The target was a nucleotidyltransferase from the Parcubacteria group.

Target sequence: MGPDKNKDDTAYLRLMLDAFAKIRAFTEGMSYEDFSVDSKSQSAVIMQLEVVGELAKKVPDSIKISIDIPWKQMAGLRDVVAHDYFSIDLPTIWYTLKNNVPAAALRIKEYLE

Starting nanobody, numbered sequentially: QVQLQESGGGLVQPGGSLRLSCSASGSISSITTIGWYRQALGKQRELVANILDDGFPRYIDSVKGRFTISRDNAKNMVYLQMNSLKPEDTAVYFCNARVQSSFSLRIAPSYWGQGTQVTVSS

Predicted structure:
Amino acid sequence: MGPDKNKDDTAYLRLMLDAFAKIRAFTEGMSYEDFSVDSKSQSAVIMQLEVVGELAKKVPDSIKISIDIPWKQMAGLRDVVAHDYFSIDLPTIWYTLKNNVPAAALRIKEYLE
Amino acid sequence: QVQLQESGGGLVQPGGSLRLSCSASGSISSITTIGWYRQALGKQRELVANILDDGFPRYIDSVKGRFTISRDNAKNMVYLQMNSLKPEDTAVYFCNARVQSSFSLRIAPSYWGQGTQVTVSS
Repeated sequence: MGPDKNKDDTAYLRLMLDAFAKIRAFTEGMSYEDFSVDSKSQSAVIMQLEVVGELAKKVPDSIKISIDIPWKQMAGLRDVVAHDYFSIDLPTIWYTLKNNVPAAALRIKEYLE
Repeated sequence: QVQLQESGGGLVQPGGSLRLSCSASGSISSITTIGWYRQALGKQRELVANILDDGFPRYIDSVKGRFTISRDNAKNMVYLQMNSLKPEDTAVYFCNARVQSSFSLRIAPSYWGQGTQVTVSS
């Protein structure tokens, strides 16, 4: 439960960290070759990236200015999944999971400390 | 923003070997894939091999077992070791890199080198 309307400005950040943790769990121990043939893991990861996109839209601007991550690009994840699903590229997703996700998670965790 | 420079092309006899090198500079930390395409005279440019950021290689069937792609992140270099060369491998070989914006899901835009000629002839 986020205290969204009840003054907890950081609830969306914690939900984003939850989504990132799920992505890590879903791909634990996988190589790209494993991921590339596992449509269940692909779908699970894509769903969590969509969730991250929705949450990024909901984080207040006053918080966004304090966390140096690519908010606009993250918010755009929802639109790609919803409207452009068949243009999604697996090597690009894999790069996002291995590089962008951990970096963003670290920055959010640092802010919440 | 990425500049690519190939080297290592040349003339070699059938059965011989060459090693191509590609030096990457600029905004290289965002490269999703880097690798090699080739274009023979009168033909379309075709993928030969590429390597993902984490080192996973991919090859077209006609070069599997003969070509090996590798990446040295410390030197910002990508190599294509070409063994057991055949006349049909004759082409201009181009280095290609795809550079991702953060949190992208679509295929990234490409950058190209200027090419290096490989000629396999007796």

All structures and binding changes described here were computational predictions rather than experimental observations.

The first variant changed two of the nanobody's CDR3 residues, serine 102 to aspartate and arginine 106 to leucine. Ser102 had rested against the target's Pro70, while Arg106 contacted Val80 and Thr92 and formed a salt bridge with Asp84. Predicted affinity fell steeply, and the starting design remained the baseline. No reliable pose emerged. Losing the salt bridge was a plausible cause, although the mutations were not separated.

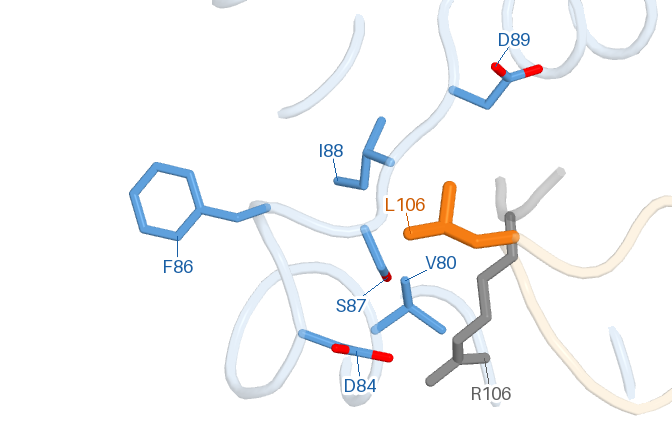
Arginine 106 to leucine, overlaid on the baseline pose near Val80, Asp84 and Asp89, with the old side chain gray, the new orange and target residues blue. Only one of the repeated predictions is pictured each time, with dashes for its possible hydrogen bonds; some don't hold up in repeat predictions, and the text doesn't count them.

Serine 102, beside the target's Pro70, was next mutated to proline. Predicted affinity rose, making this the baseline. The contact was unchanged, so the benefit may have come from proline's ring restraining the loop in a suitable conformation.

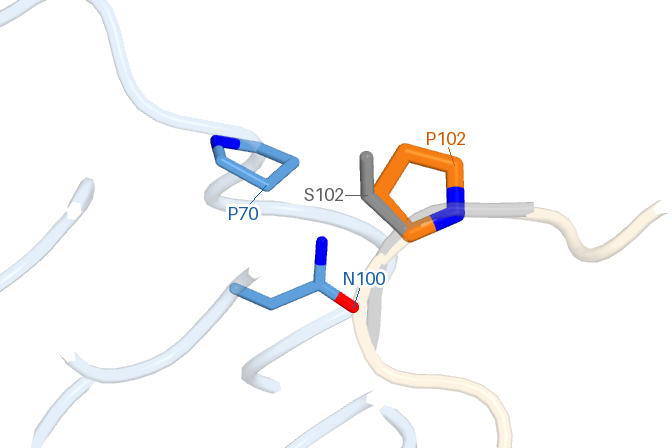
Serine 102 to proline, with the target's Pro70 and Asn100.

Phenylalanine 103 to tyrosine altered a ring nestled among target residues including Phe20, Met74, Leu77, Val101 and Ala104. Predicted affinity fell, and Phe103 was retained. Tyrosine gained a hydrogen bond to the backbone of the target's Asn100 but lost Phe20, Val101 and Ala104, suggesting that this largely nonpolar pocket accommodated a hydroxyl poorly.

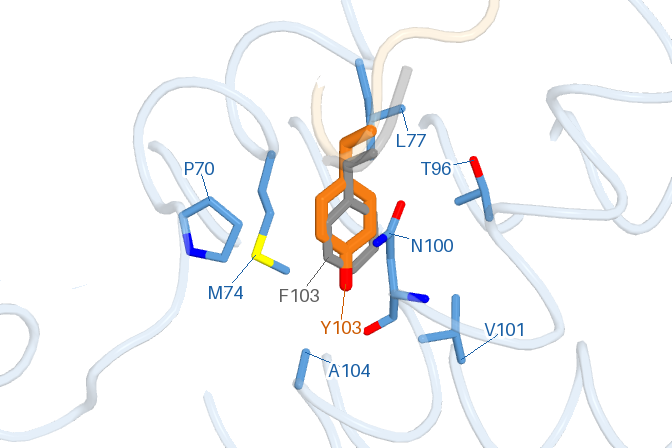
Phenylalanine 103 to tyrosine, with the target's Met74, Leu77, Asn100 and Val101.

Leucine 105, which lay against the target's Leu77, Val80 and Ile88 and shared a backbone hydrogen bond with Asp89, was changed to aspartate. A large fall in predicted affinity left the baseline in place. The variant could not be positioned with confidence, probably because burying a carboxylate among hydrocarbon side chains is costly.

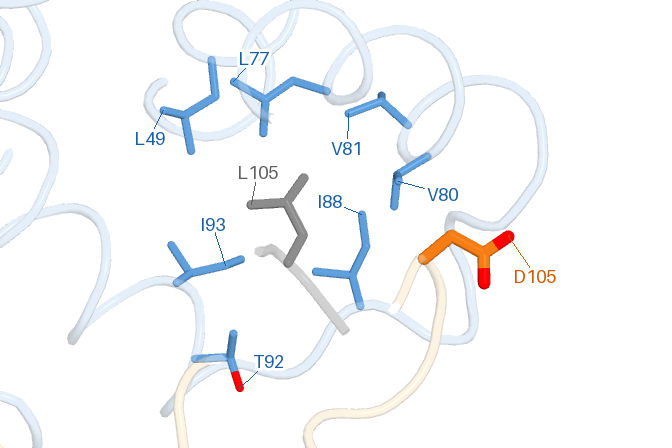
Leucine 105 to aspartate, overlaid on the baseline pose near the target's Leu77, Val80 and Ile88.

The next variant combined threonine 32 to valine in CDR1 with phenylalanine 56 to tyrosine in CDR2. The threonine had contacted the target's Pro91 and Tyr95, and the phenylalanine its Tyr32 and Glu33. Predicted affinity rose, and both mutations were carried forward. Each position kept its partners, and the nanobody's Leu105 gained Ile93. Valine may have suited its nonpolar neighbors, or tyrosine the polar Glu33, but neither could be credited individually.

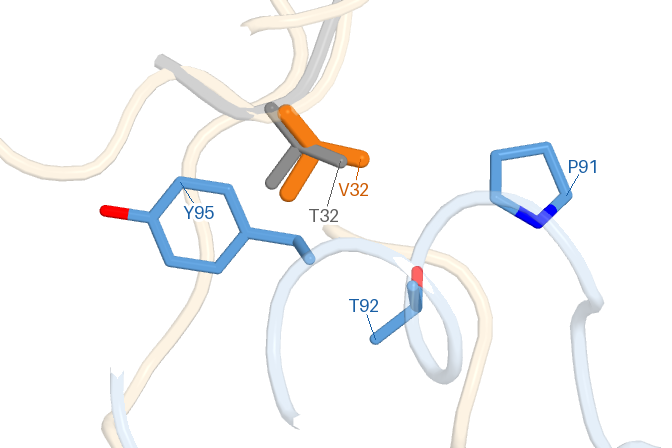
Threonine 32 to valine, with the target's Pro91, Thr92 and Tyr95.

Arginine 58 to glutamine replaced a CDR2 residue that only grazed the target's Tyr32 and Pro91. Predicted affinity held steady, so the baseline stood. Glutamine still brushed Tyr32, and the positive charge appeared dispensable at this peripheral site.

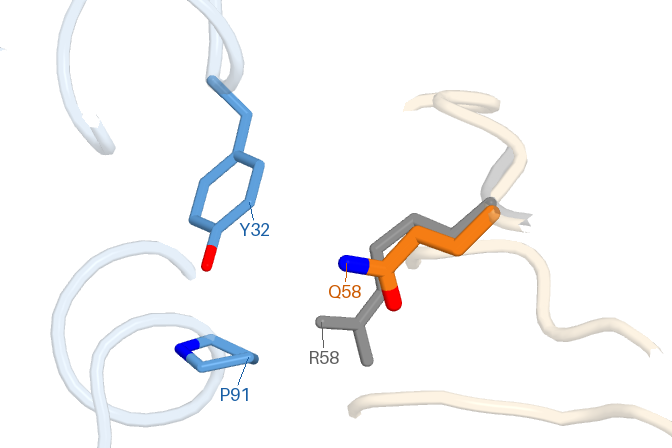
Arginine 58 to glutamine, with the target's Tyr32 and Pro91.

Tyrosine 56 to lysine was paired with alanine 108 to aspartate. The tyrosine had leaned on the target's Tyr32 and Glu33, whereas the alanine scarcely reached Thr92. The pair was rejected after predicted affinity fell sharply. Lys56 and Arg58 both formed salt bridges with Glu33, but position 56 lost Tyr32, Asp108 found no stable partner, and hydrogen bonds to the target's Trp94 and Tyr95 disappeared. The new charge pairs evidently did not offset the combined disruption.

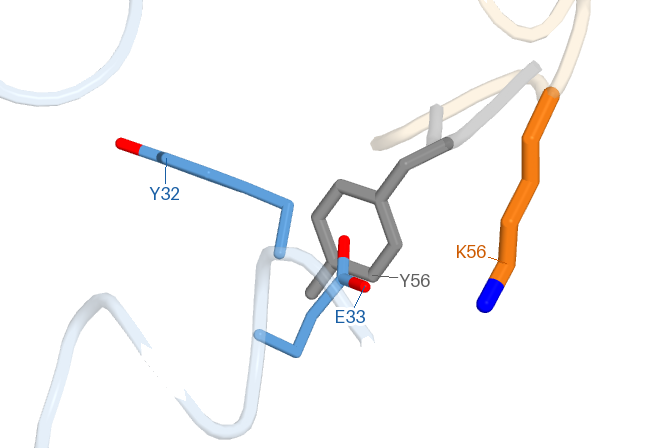
Tyrosine 56 to lysine, with the target's Tyr32 and Glu33.

Another variant joined tyrosine 56 to asparagine with serine 104 to leucine, affecting the same aromatic contact and a residue whose backbone hydrogen-bonded to the target's Thr96. Predicted affinity fell steeply, and neither mutation was kept. Asn56 barely reached Glu33. Leu104 preserved the bond and added Thr92, but neighboring Leu105 lost its contact with Ile88. Both the missing ring and crowding within CDR3 may have contributed.

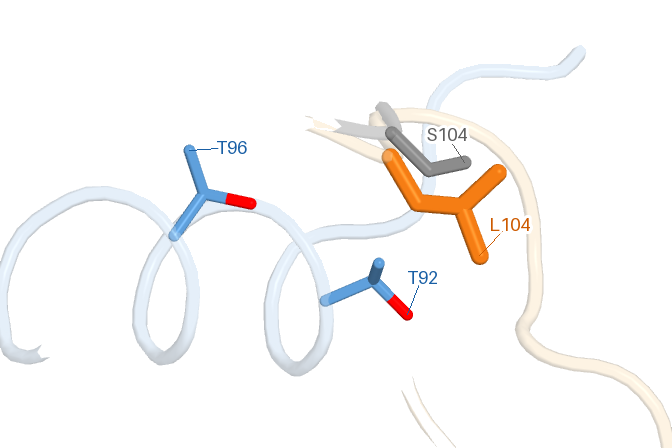
Serine 104 to leucine, with the target's Thr92 and Thr96.

Proline 102, set against the target's Pro70, was mutated to tyrosine. With predicted affinity falling, proline stayed. Tyrosine kept Pro70, reached the target's Asn100 and made a backbone hydrogen bond to Gln73, while Leu105 lost Ile88. Loop conformation seemed to matter more here than added contact.

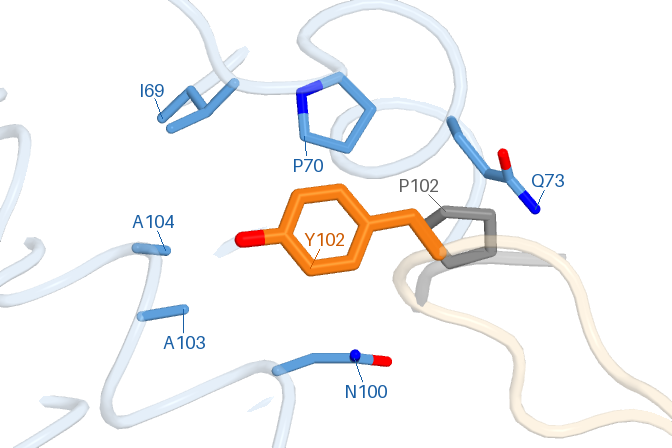
Proline 102 to tyrosine, with the target's Pro70, Gln73 and Asn100.

Isoleucine 107 to arginine changed a side chain lying against the target's Asp89. Predicted affinity was essentially unmoved, as was the baseline. Arginine packed against Asp89 without forming a salt bridge, which may explain why the complementary charge brought no benefit.

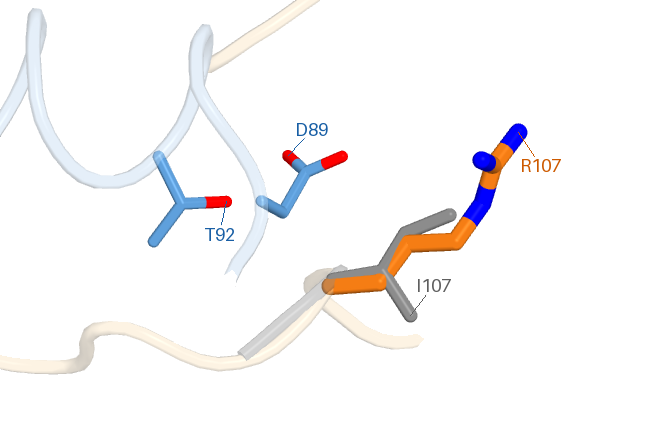
Isoleucine 107 to arginine, with the target's Asp89 and Thr92.

Proline 102 to valine and isoleucine 107 to tyrosine then changed the residues facing the target's Pro70 and Asp89, respectively. Predicted affinity fell, and the variant was set aside. Both contacts survived, Val102 added Gln73, and the nanobody's Arg98 formed a salt bridge with Asp89, although Arg106 packed less against Asp84. Loss of proline's restraint was a possible cause, but Tyr107 could also have contributed.

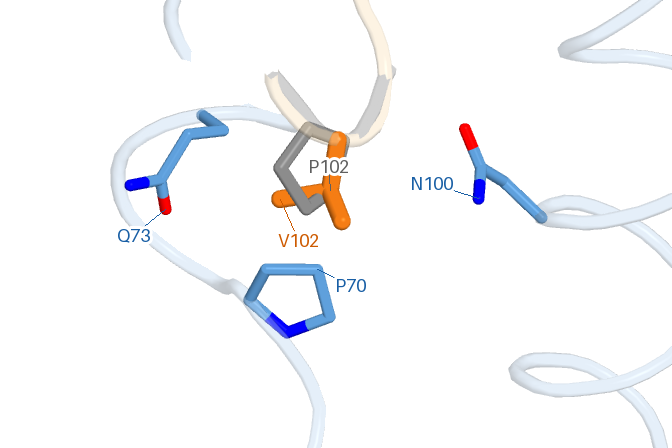
Proline 102 to valine, with the target's Pro70, Gln73 and Asn100.

In CDR1, serine 30, which made only glancing contact with the target's Tyr95, was mutated to glycine. A rise in predicted affinity established a new baseline. Gly30 took over the backbone hydrogen bond to Tyr95 from Ser29, perhaps because glycine permits backbone angles unfavorable for other residues. CDR3 also shifted: Leu105 gained the target's Leu49 and Thr96, while Phe103 lost Leu77 and Ser104 lost its hydrogen bond.

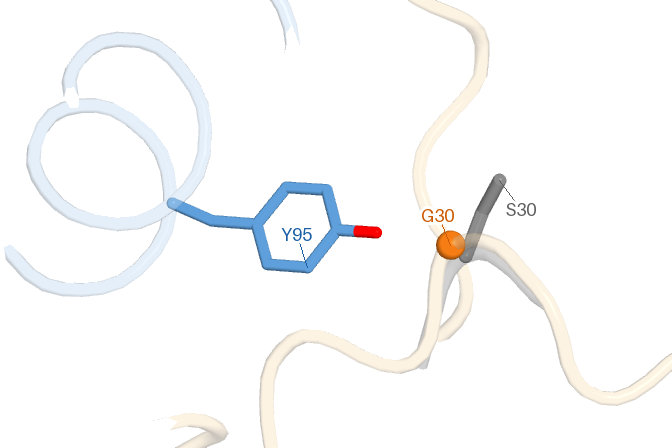
Serine 30 to glycine, with the target's Tyr95.

Tyrosine 56 to asparagine was then tested alone, replacing the ring that met the target's Tyr32 and Glu33. Predicted affinity fell, so tyrosine remained. Asparagine hardly touched Glu33 and missed Tyr32, presumably lacking the necessary reach and flat surface. The milder fall suggested that Leu104 had added to the earlier loss, although the baselines differed.

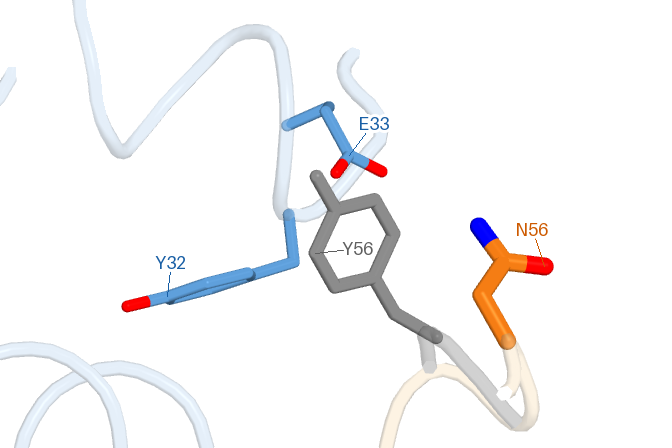
Tyrosine 56 to asparagine, with the target's Tyr32 and Glu33.

Proline 102 to glutamate revisited the contact with the target's Pro70. This too lowered predicted affinity and was discarded. Glutamate touched both Pro70 and the target's Asn100, but the neighboring Phe103 and Leu105 rearranged, again consistent with proline shaping the loop.

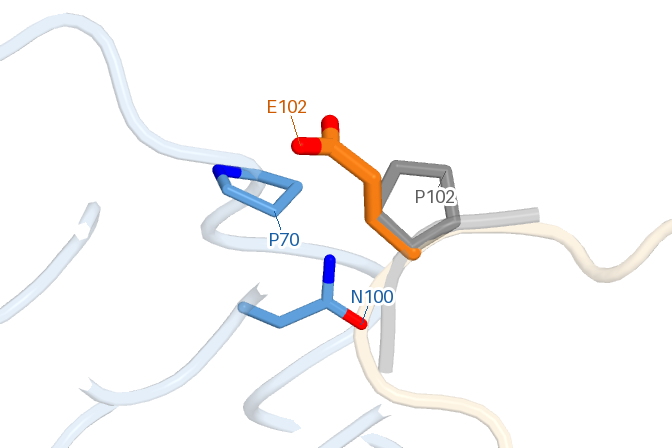
Proline 102 to glutamate, with the target's Pro70 and Asn100.

Leucine 52 in CDR2, packed against the target's Tyr32, was changed to aspartate. Predicted affinity fell substantially, and leucine was kept. Asp52 only skimmed Tyr32, and Tyr56 lost that contact as well, despite a new salt bridge between the nanobody's Asp54 and the target's Lys98. The leucine probably supported a shared hydrophobic patch that a carboxylate could not sustain.

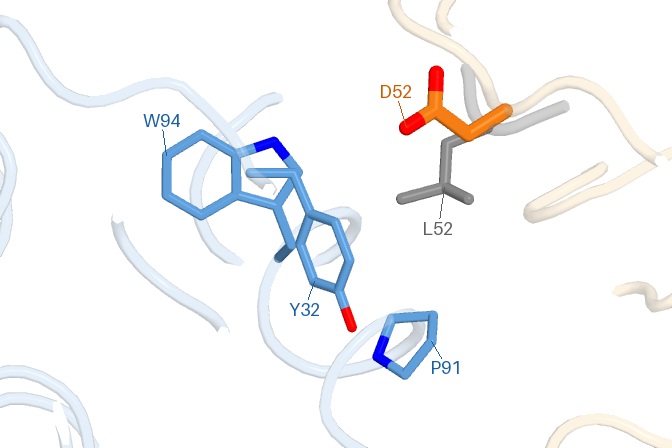
Leucine 52 to aspartate, with the target's Tyr32, Pro91 and Trp94.

Serine 29 to isoleucine was combined with arginine 58 to glutamate. The serine had brushed the target's Tyr95, and the arginine its Tyr32 and Pro91. No appreciable change in predicted affinity followed, and the baseline was retained. Ile29 and Glu58 remained marginal to the interface, which probably explained the tolerance.

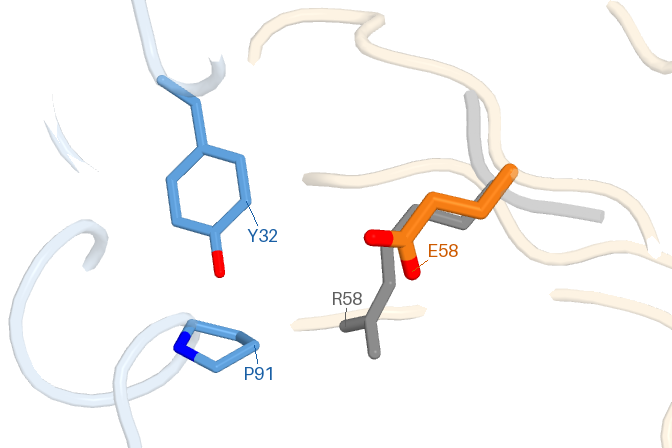
Arginine 58 to glutamate, with the target's Tyr32 and Pro91.

Isoleucine 31 to phenylalanine enlarged another residue in faint contact with the target's Tyr95. Predicted affinity fell, and the mutation was dropped. The ring came no more firmly against Tyr95, and small shifts in CDR3 offered no clear explanation.

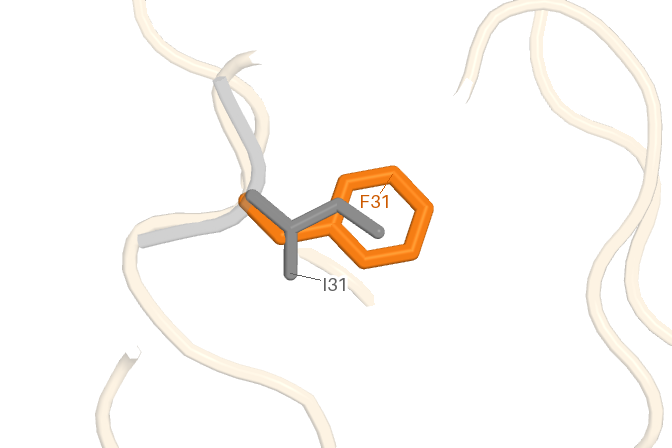
Isoleucine 31 to phenylalanine, with no target residue close enough to be drawn.

Valine 32, seated against the target's Pro91, Thr92 and Tyr95, was mutated to leucine. The fall in predicted affinity was large, and valine stayed. Leucine kept Pro91 and Tyr95 but lost Thr92. Since threonine and valine share a compact shape branched near the backbone, the site probably required that geometry more than extra hydrophobic bulk.

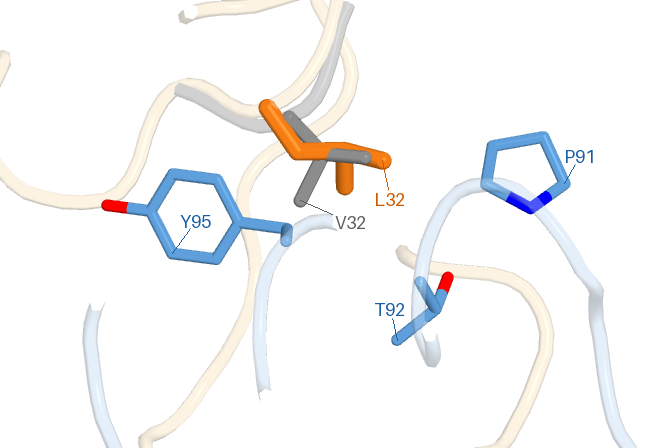
Valine 32 to leucine, with the target's Pro91, Thr92 and Tyr95.

The best design therefore carried serine 30 to glycine, threonine 32 to valine, phenylalanine 56 to tyrosine and serine 102 to proline. Its interface was confidently modelled, and its predicted affinity was far above that of the starting nanobody.

Final sequence: QVQLQESGGGLVQPGGSLRLSCSASGSISGIVTIGWYRQALGKQRELVANILDDGYPRYIDSVKGRFTISRDNAKNMVYLQMNSLKPEDTAVYFCNARVQSPFSLRIAPSYWGQGTQVTVSS

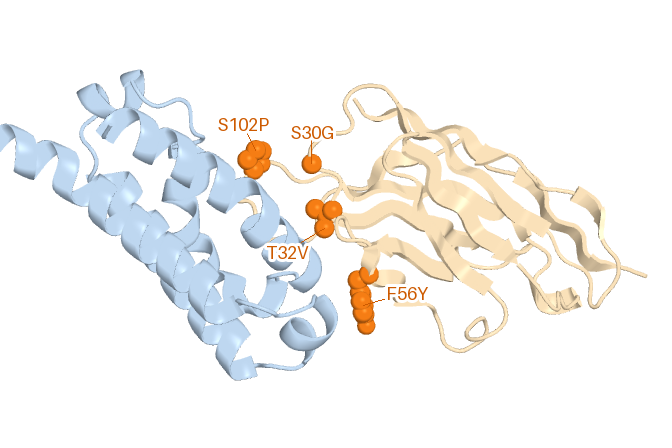
The final complex, with the target pale blue, the nanobody pale orange and side chains differing from the start as orange spheres.

Overall, the predictions favored a binder that presented Phe103 and Leu105 to the target's nonpolar surfaces around Met74, Val101, Leu77 and Ile88, with Pro102 apparently shaping the loop. Arg106 supplied a salt bridge to Asp84, although its contribution was never isolated. Near the target's Tyr95, the preferred residues were a flexible Gly30 and a compact Val32, while its Tyr32 was best met by hydrophobic Leu52 and an aromatic ring at 56. The nanobody's untested Asp53, Asp54 and Gln100 added hydrogen bonds, and positions 29, 58 and 107 tolerated some substitution. The predictions disfavored carboxylates at 52 and 105, a hydroxyl on the ring at 103, greater bulk at 31 or 32, and replacement of Pro102, and new salt bridges did not rescue variants that had lost close packing.